# Nanobody design against a G39P helicase inhibitor domain protein

The target was the replicative helicase inhibitor G39P N-terminal domain-containing protein from Oscillospiraceae.

Target sequence: MTMEKIIELLAVADAYFGKPQTDESRKAISTVWAKSDLRTAPDDIAEQAFYDVIQHCKWQDKLLPDWLERIQKIQGERLMTERCMHSHRKLQKMLKARAERKLLKE

Starting nanobody, numbered sequentially along the chain: QVQLVESGGGLVQAGGSLRLSCTASGRTFGIVLMAWFRQAPGKEREFLATVLWSSGSPYYMDSVKGRFTISRDKGKNTVYLQMDSLKPEDTAVYYCTAYQDDGIPRLYWGQGTQVTVSS

Predicted complex (target, then binder):
């Protein structure tokens, strides 16, 4: 996740909780976020995970652990879906070729 | 300093629609997002939706997703909230907010506009 996106989502979190952090608190939170595994997550997955978890988040301090956990779940789900879709396309291609061979023999 | 002025509130029947507008004026450089909240009497303030100012990307809370649409016009410094399929539970004062970060983060609030949904 880019630093620009981290700063944007920190602004959303500040707005969601209804008060901006002090400059010192905001810098501390952004530093923790920037040093976390958020930096390696794709922006689209990280954004989806953020909005999935913030709606149920009572405490801003709990946001990062829940967010990272949700990122891992979404990445795992997408990887499994891609593997299933790839296998299905290979099977359909094989069945189509087999059906075409049968038509040519007839 | 950023000043926010909301408009478009009023009385509407359940199932109806309203469009809220909020215009930012003053030193508007560095606005990162604008957002809508609402507050019903005796309830806590509720975050509804935000739009990222640079990209125009919208985000919605589940309570309004599919019924409300947030958008912005950068040329007019204006954010909109299109509210469709309104329910009596949507009755509240609606507040516009702007998050500015020009090196110091600040959150600005409008005065609010009343939305009343009758059954």
């Amino acid at each position: 996740m880019t630093m620009e996106k981290i700063i944007e989502l920190l602004a959303v979190a500040d707005a969601y909780f209804g008060k901006p952090q002090t400059d010192e608190s905001r810098k501390a939170i952004s530093t923790v976020w920037a040093k976390s595994d958020l930096r390696t997550a794709p922006d689209d997955i990280a954004e989806q995970a953020f909005y999935d978890v913030i709606q149920h988040c009572k405490w801003q301090d709990k946001l990062l652990p829940d967010w990272l956990e949700r990122i891992q779940k979404i990445q795992g789900e997408r990887l499994m879906t891609e593997r299933c879709m790839h296998s299905h396309r290979k099977l359909q291609k094989m069945l189509k070729a087999r059906a075409e061979r049968k038509l040519l023999k007839e | 300093q950023v000043q926010l002025v909301e408009s478009g509130g009023g009385l509407v029947q359940a199932g109806g629609s309203l469009r809220l507008s909020c215009t930012a004026s003053g030193r508007t450089f560095g606005i990162v997002l604008m957002a809508w909240f609402r507050q019903a009497p005796g309830k806590e303030r509720e975050f509804l939706a935000t739009v990222l100012w640079s990209s125009g990307s919208p985000y919605y809370m589940d309570s309004v997703k599919g019924r409300f649409t947030i958008s912005r016009d950068k040329g007019k410094n204006t954010v909109y909230l299109q509210m469709d399929s309104l329910k009596p539970e949507d009755t509240a004062v609606y507040y516009c907010t702007a998050y500015q970060d020009d090196g110091i983060p600040r959150l600005y609030w409008g005065q609010g506009t009343q939305v009343t949904v009758s059954s």

All structures and outcomes here are a structural model's predictions, and none was verified by measurement.

## The CDR loops at the A11–A15 helix face

The first trial, L33F/Y59S, gave a variant that was modelled as a weaker binder than its parent (the best design so far, here the starting one). In CDR1, L33 had rested against target A11, V12 and A15, while Y59 in CDR2 had hydrogen-bonded to target E47 and lain against Y51. The variant could not be placed reliably. Phenylalanine may have crowded the helix, or serine may have been too short to replace the ring.

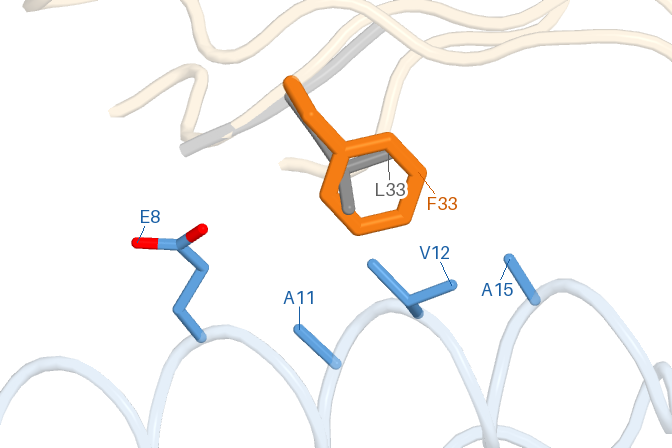
L33F beside target E8, A11, V12 and A15, with the old side chain gray, the new one orange and target residues blue. Only one of the repeated predictions is pictured each time, with dashes for its possible hydrogen bonds; some don't hold up in repeat predictions, and the text doesn't count them.

With Y99D in CDR3, predicted binding underperformed the parent. The tyrosine had covered target A11 and D14 and hydrogen-bonded to D14. No dependable complex emerged, but aspartate would plausibly remove that cover and set one negative charge against another.

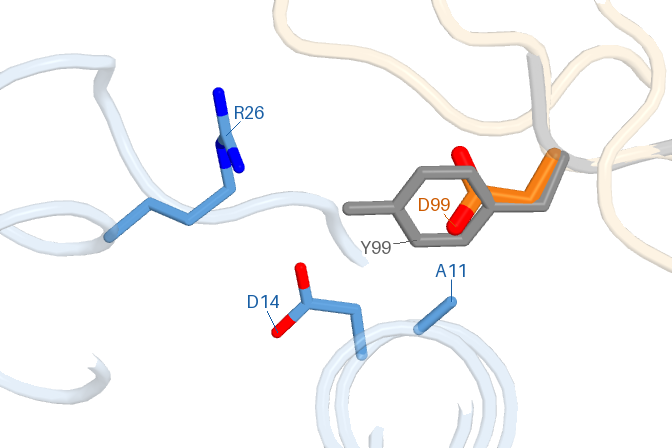
Y99D, laid onto the parent's pose, near target A11, D14 and R26.

L33R/L107D was predicted to reduce binding. Both leucines had met largely nonpolar surface, with L107 in CDR3 spanning target A15, G18 and P20. The variant's position was uncertain. Burying charges there would probably be costly, though the trial did not separate the two substitutions.

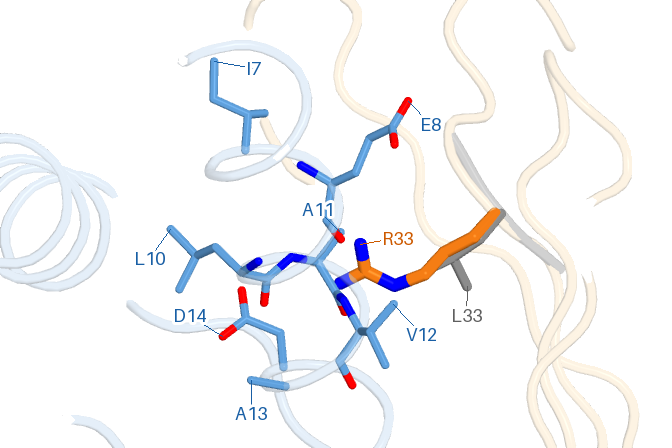
L33R, laid onto the parent's pose, near target A11, V12 and D14.

## CDR2 and the E47/Y51 helix

For L52Y/Y59R, computed affinity improved greatly over the parent. In CDR2, L52 had reached only target E8, whereas Y52 also met V12 and E47 and hydrogen-bonded to E47 and Y51. R59 kept the old tyrosine's contacts with target E47 and Y51 and formed a salt bridge to E47, despite lying near the positive K5.

Elsewhere, binder V32 gained contact with target A11, T50 drew away from target V12, and D62 lost a hydrogen bond to target Q55. Wider coverage and charge pairing probably both helped, and the variant became the parent.

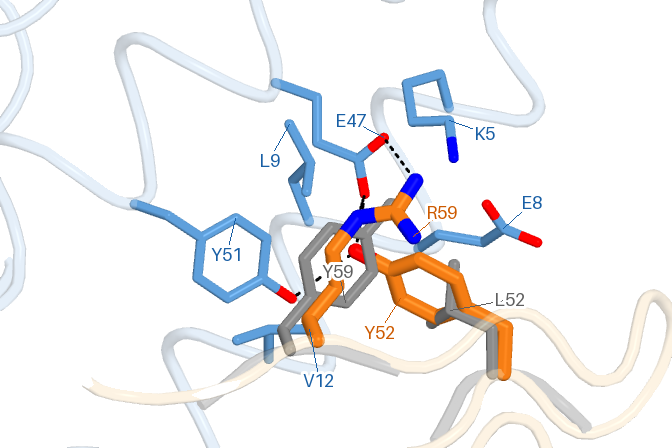
L52Y/Y59R among target K5, E8, V12, E47 and Y51.

The Y52F variant showed essentially unchanged binding in the model. Phenylalanine stayed against target E8 and V12 but gave up the E47 contact and both hydrogen bonds, while framework F37 picked up target Y16. The ring therefore seemed to matter more than its hydroxyl. The parent kept Y52.

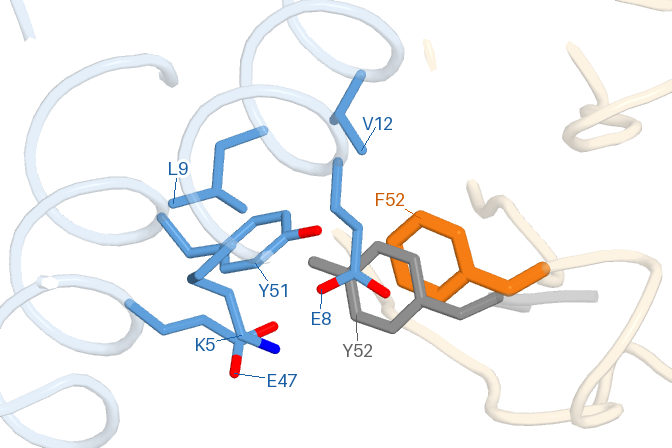
Y52F near target E8, V12, E47 and Y51.

## Across the CDRs, from V12 to R26

Following L33M/P105F, predicted affinity stayed at about the parent's level. Methionine met target A11 and V12 as leucine had. In CDR3, P105 had touched only target R26, while F105 added I7 and K27 and made backbone hydrogen bonds to D23 and R26. However, binder D101 lost its salt bridge to R26, and Y52 its contact with V12. Gains and losses may have cancelled, and neither substitution was kept.

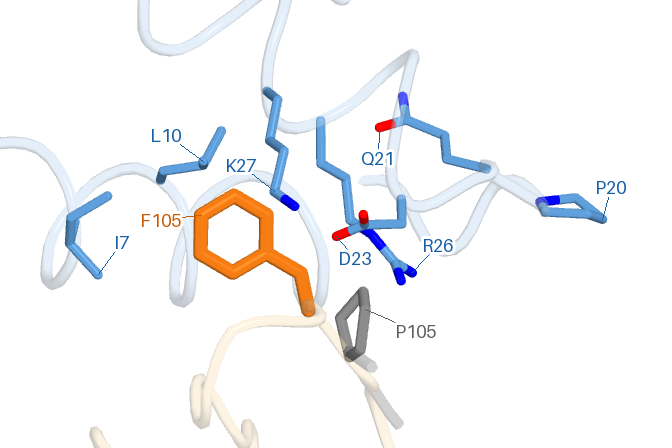
P105F among target I7, D23, R26 and K27.

The T50S variant, modelled with the target, appeared to be a much weaker binder. This CDR2 threonine had only grazed target V12 and Y51, and the serine variant had no well-defined binding position. The contacts did not explain so large an effect, although the lost methyl group might have supported neighbouring binder residues.

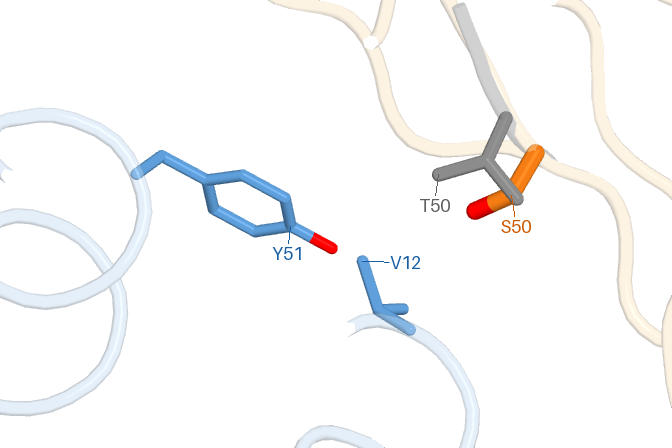
T50S beside target V12 and Y51.

With R59F/L107F, computed binding fell far short of the parent's, and the model settled on no arrangement. Phenylalanine at 59 could not reproduce the salt bridge to target E47, and at 107 it may have been too bulky for the A15/G18/P20 surface. Either could have been responsible.

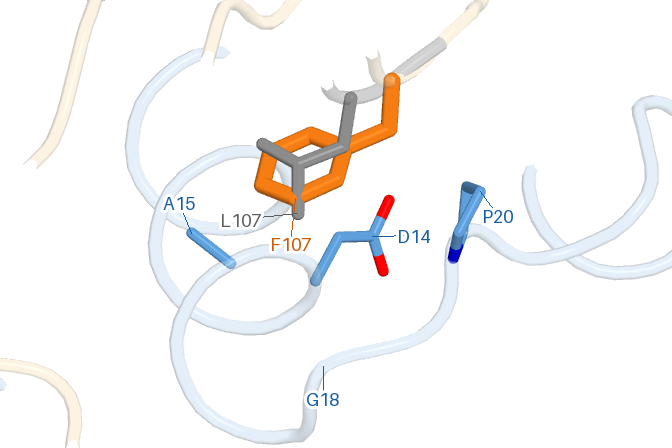
L107F beside target D14, A15, G18 and P20.

The prediction for Y52L/L107M was reduced binding. Methionine preserved L107's contacts with target A15, G18 and P20, but L52 retreated to E8 alone, giving up V12, E47 and the hydrogen bonds. That pointed to position 52 as the likelier cause, without isolating it.

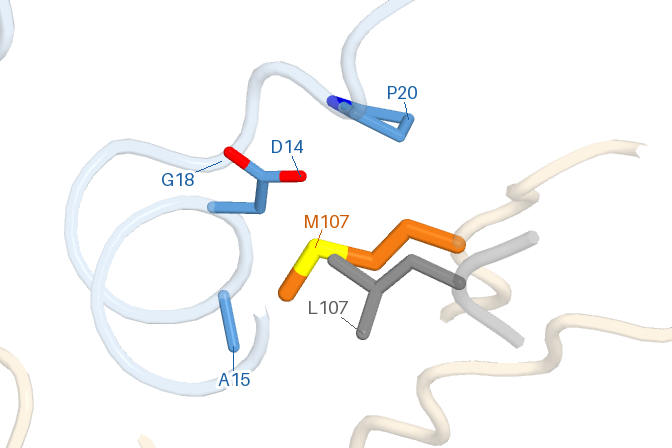
L107M beside target D14, A15, G18 and P20.

For D101L/P105A, modelled affinity improved on the parent. Binder D101 had formed a salt bridge with target R26, and leucine instead lay against that residue. P105 had also contacted R26, while the smaller alanine only brushed P20, Q21 and R26. Binder Y99 lost a hydrogen bond to R26.

The contacts gave no clear reason for the gain. An exposed salt bridge may have been worth little, or removing proline may have relaxed CDR3. Both substitutions were carried forward.

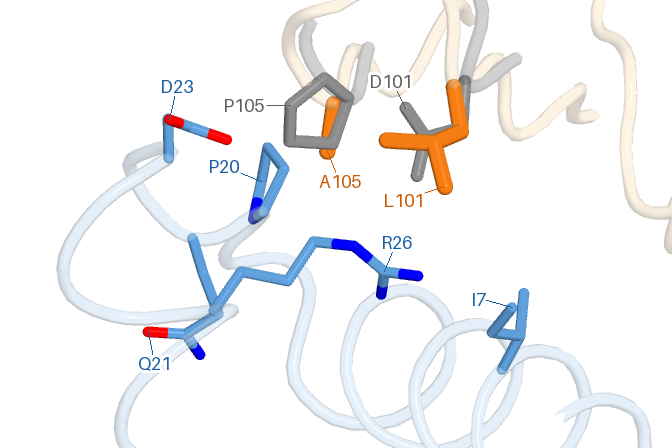
D101L/P105A near target P20, Q21, D23 and R26.

## CDR2 between E8 and Y51

The Y52L/R59Y variant, which restored both starting residues, showed far poorer predicted binding. L52 only skimmed target E8, V12 and E47. Y59 still met E47 and Y51, but with a hydrogen bond in place of the salt bridge, and framework M61 lost contact with target Y51. The result supported the value of the Y52/R59 pair.

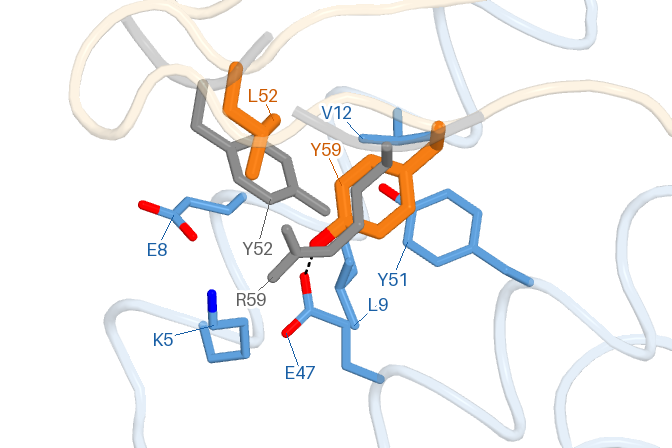
Y52L/R59Y among target E8, V12, E47 and Y51.

After Y52H, computed affinity dropped sharply relative to the parent. Histidine hydrogen-bonded to target E8 but no longer reached V12, E47 or Y51, and binder V32 lost target E8 and A11. Since phenylalanine had been tolerated, the problem was probably the smaller, more polar ring rather than the missing hydroxyl.

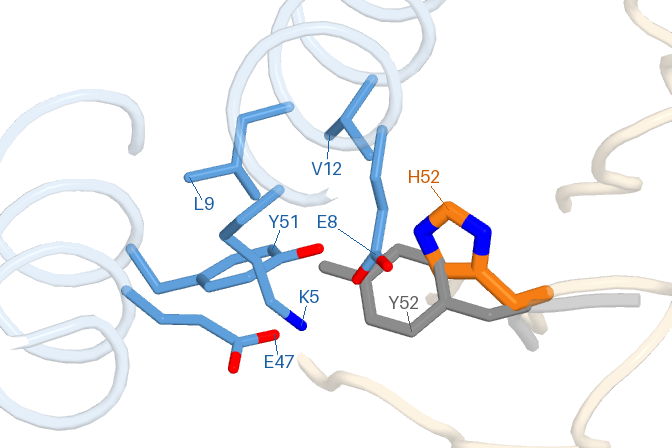
Y52H near target E8, V12, E47 and Y51.

## CDR3 and the G18–T22 loop

The L101V/L107E variant was modelled as a much weaker binder, with no trustworthy placement on the target. Valine shortened the side chain that had lain against target R26. Glutamate brought a charge to the nonpolar A15/G18/P20 surface, near target D14. That echoed the earlier variant containing L107D, though neither acidic substitution was tested alone.

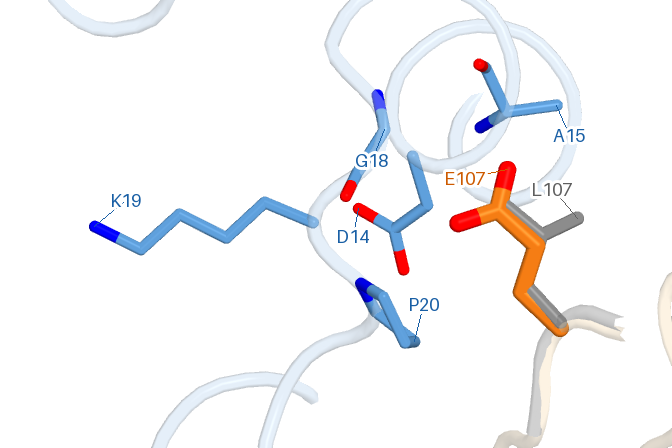
L107E, laid onto the parent's pose, near target D14, A15, G18 and P20.

With I104D, predicted binding outperformed the parent. The isoleucine had made no consistent target contact, whereas aspartate lay against target T22 and hydrogen-bonded to the backbone of D23. Binder A105 also settled against target P20 and formed a backbone-to-backbone hydrogen bond with Q21, although V32 lost target E8 and L107 lost G18.

A short carboxylate is well suited to accepting a hydrogen bond from an exposed backbone amide at the start of a helix, and here it probably anchored CDR3. This variant became the parent.

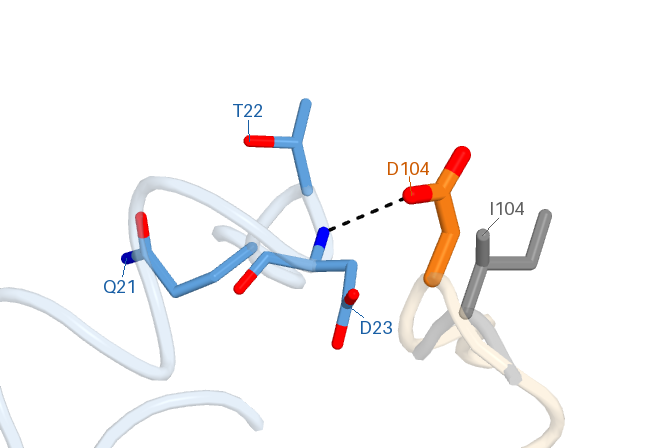
I104D beside target Q21, T22 and D23.

## The contacts at D14 and E47

Y52W/Y99K was predicted to reduce binding greatly, and the complex was poorly defined. Tryptophan may have been too large for the space between target E8, V12 and E47. Lysine could in principle pair with target D14, but would lack the ring that had covered A11. The two effects could not be separated.

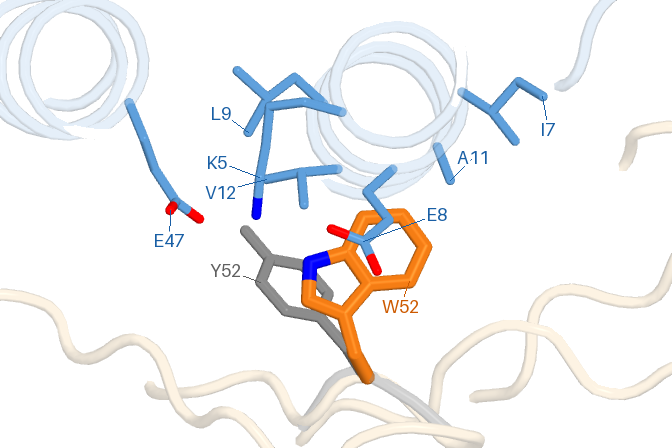
Y52W, laid onto the parent's pose, near target E8, V12 and E47.

For R59Y, computed affinity declined from the parent. Tyrosine kept the contacts with target E47 and Y51, and binder T50 gained contact with Y51, but a hydrogen bond replaced the salt bridge to E47. This single substitution suggested that the charge pairing outweighed any repulsion from target K5, and R59 stayed.

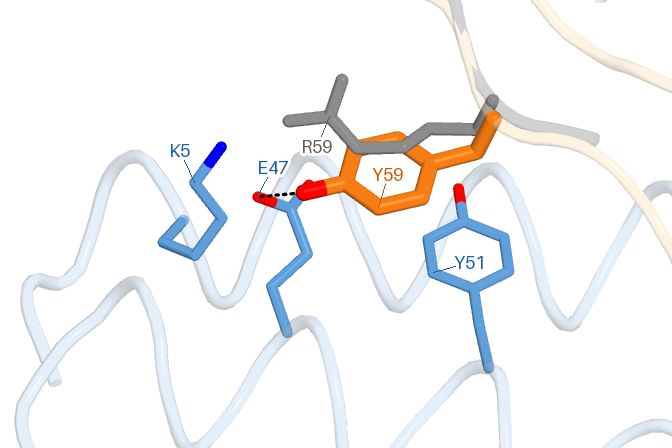
R59Y near target K5, E47 and Y51.

## What the predictions favor on this target

The best design carried L52Y/Y59R/D101L/I104D/P105A. Its interface was modelled with confidence, and its predicted binding was far better than the starting nanobody's.

Final sequence: QVQLVESGGGLVQAGGSLRLSCTASGRTFGIVLMAWFRQAPGKEREFLATVYWSSGSPRYMDSVKGRFTISRDKGKNTVYLQMDSLKPEDTAVYYCTAYQLDGDARLYWGQGTQVTVSS

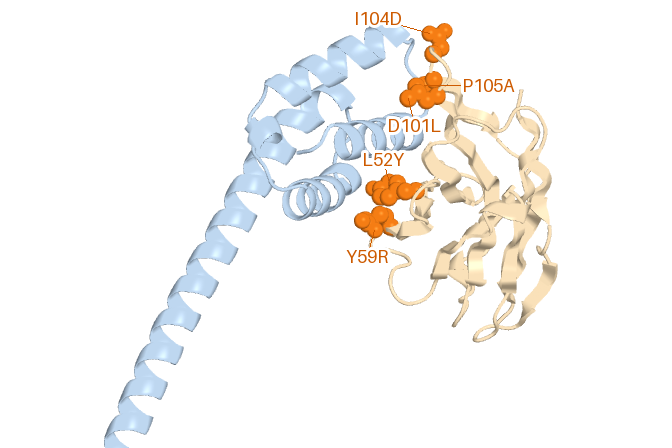
The final complex, with the target pale blue, the binder pale orange and side chains that differ from the start shown as orange spheres.

In CDR2, the predictions favored tyrosine or phenylalanine at 52, against target E8 and V12, and arginine at 59, paired with target E47. Threonine at 50 mattered despite its slight contact.

Over the target's A11–P20 stretch, they favored keeping leucine at binder positions 33 and 107, and tyrosine at 99 against A11 and D14. Methionine appeared tolerable at 33, though only in a paired trial. Framework F47, M61 and D62 extended the interface to target Y16, Y51 and Q55 but were never varied. In CDR3, aspartate at 104 suited the target backbone at D23, while leucine at 101 and alanine at 105 were supported only as a pair.

The predictions argued against histidine at 52, serine at 50, tyrosine at 59 and aspartate at 99. On the weaker evidence of paired substitutions, they also disfavored leucine or tryptophan at 52, lysine at 99, and charged or aromatic side chains at 33 and 107.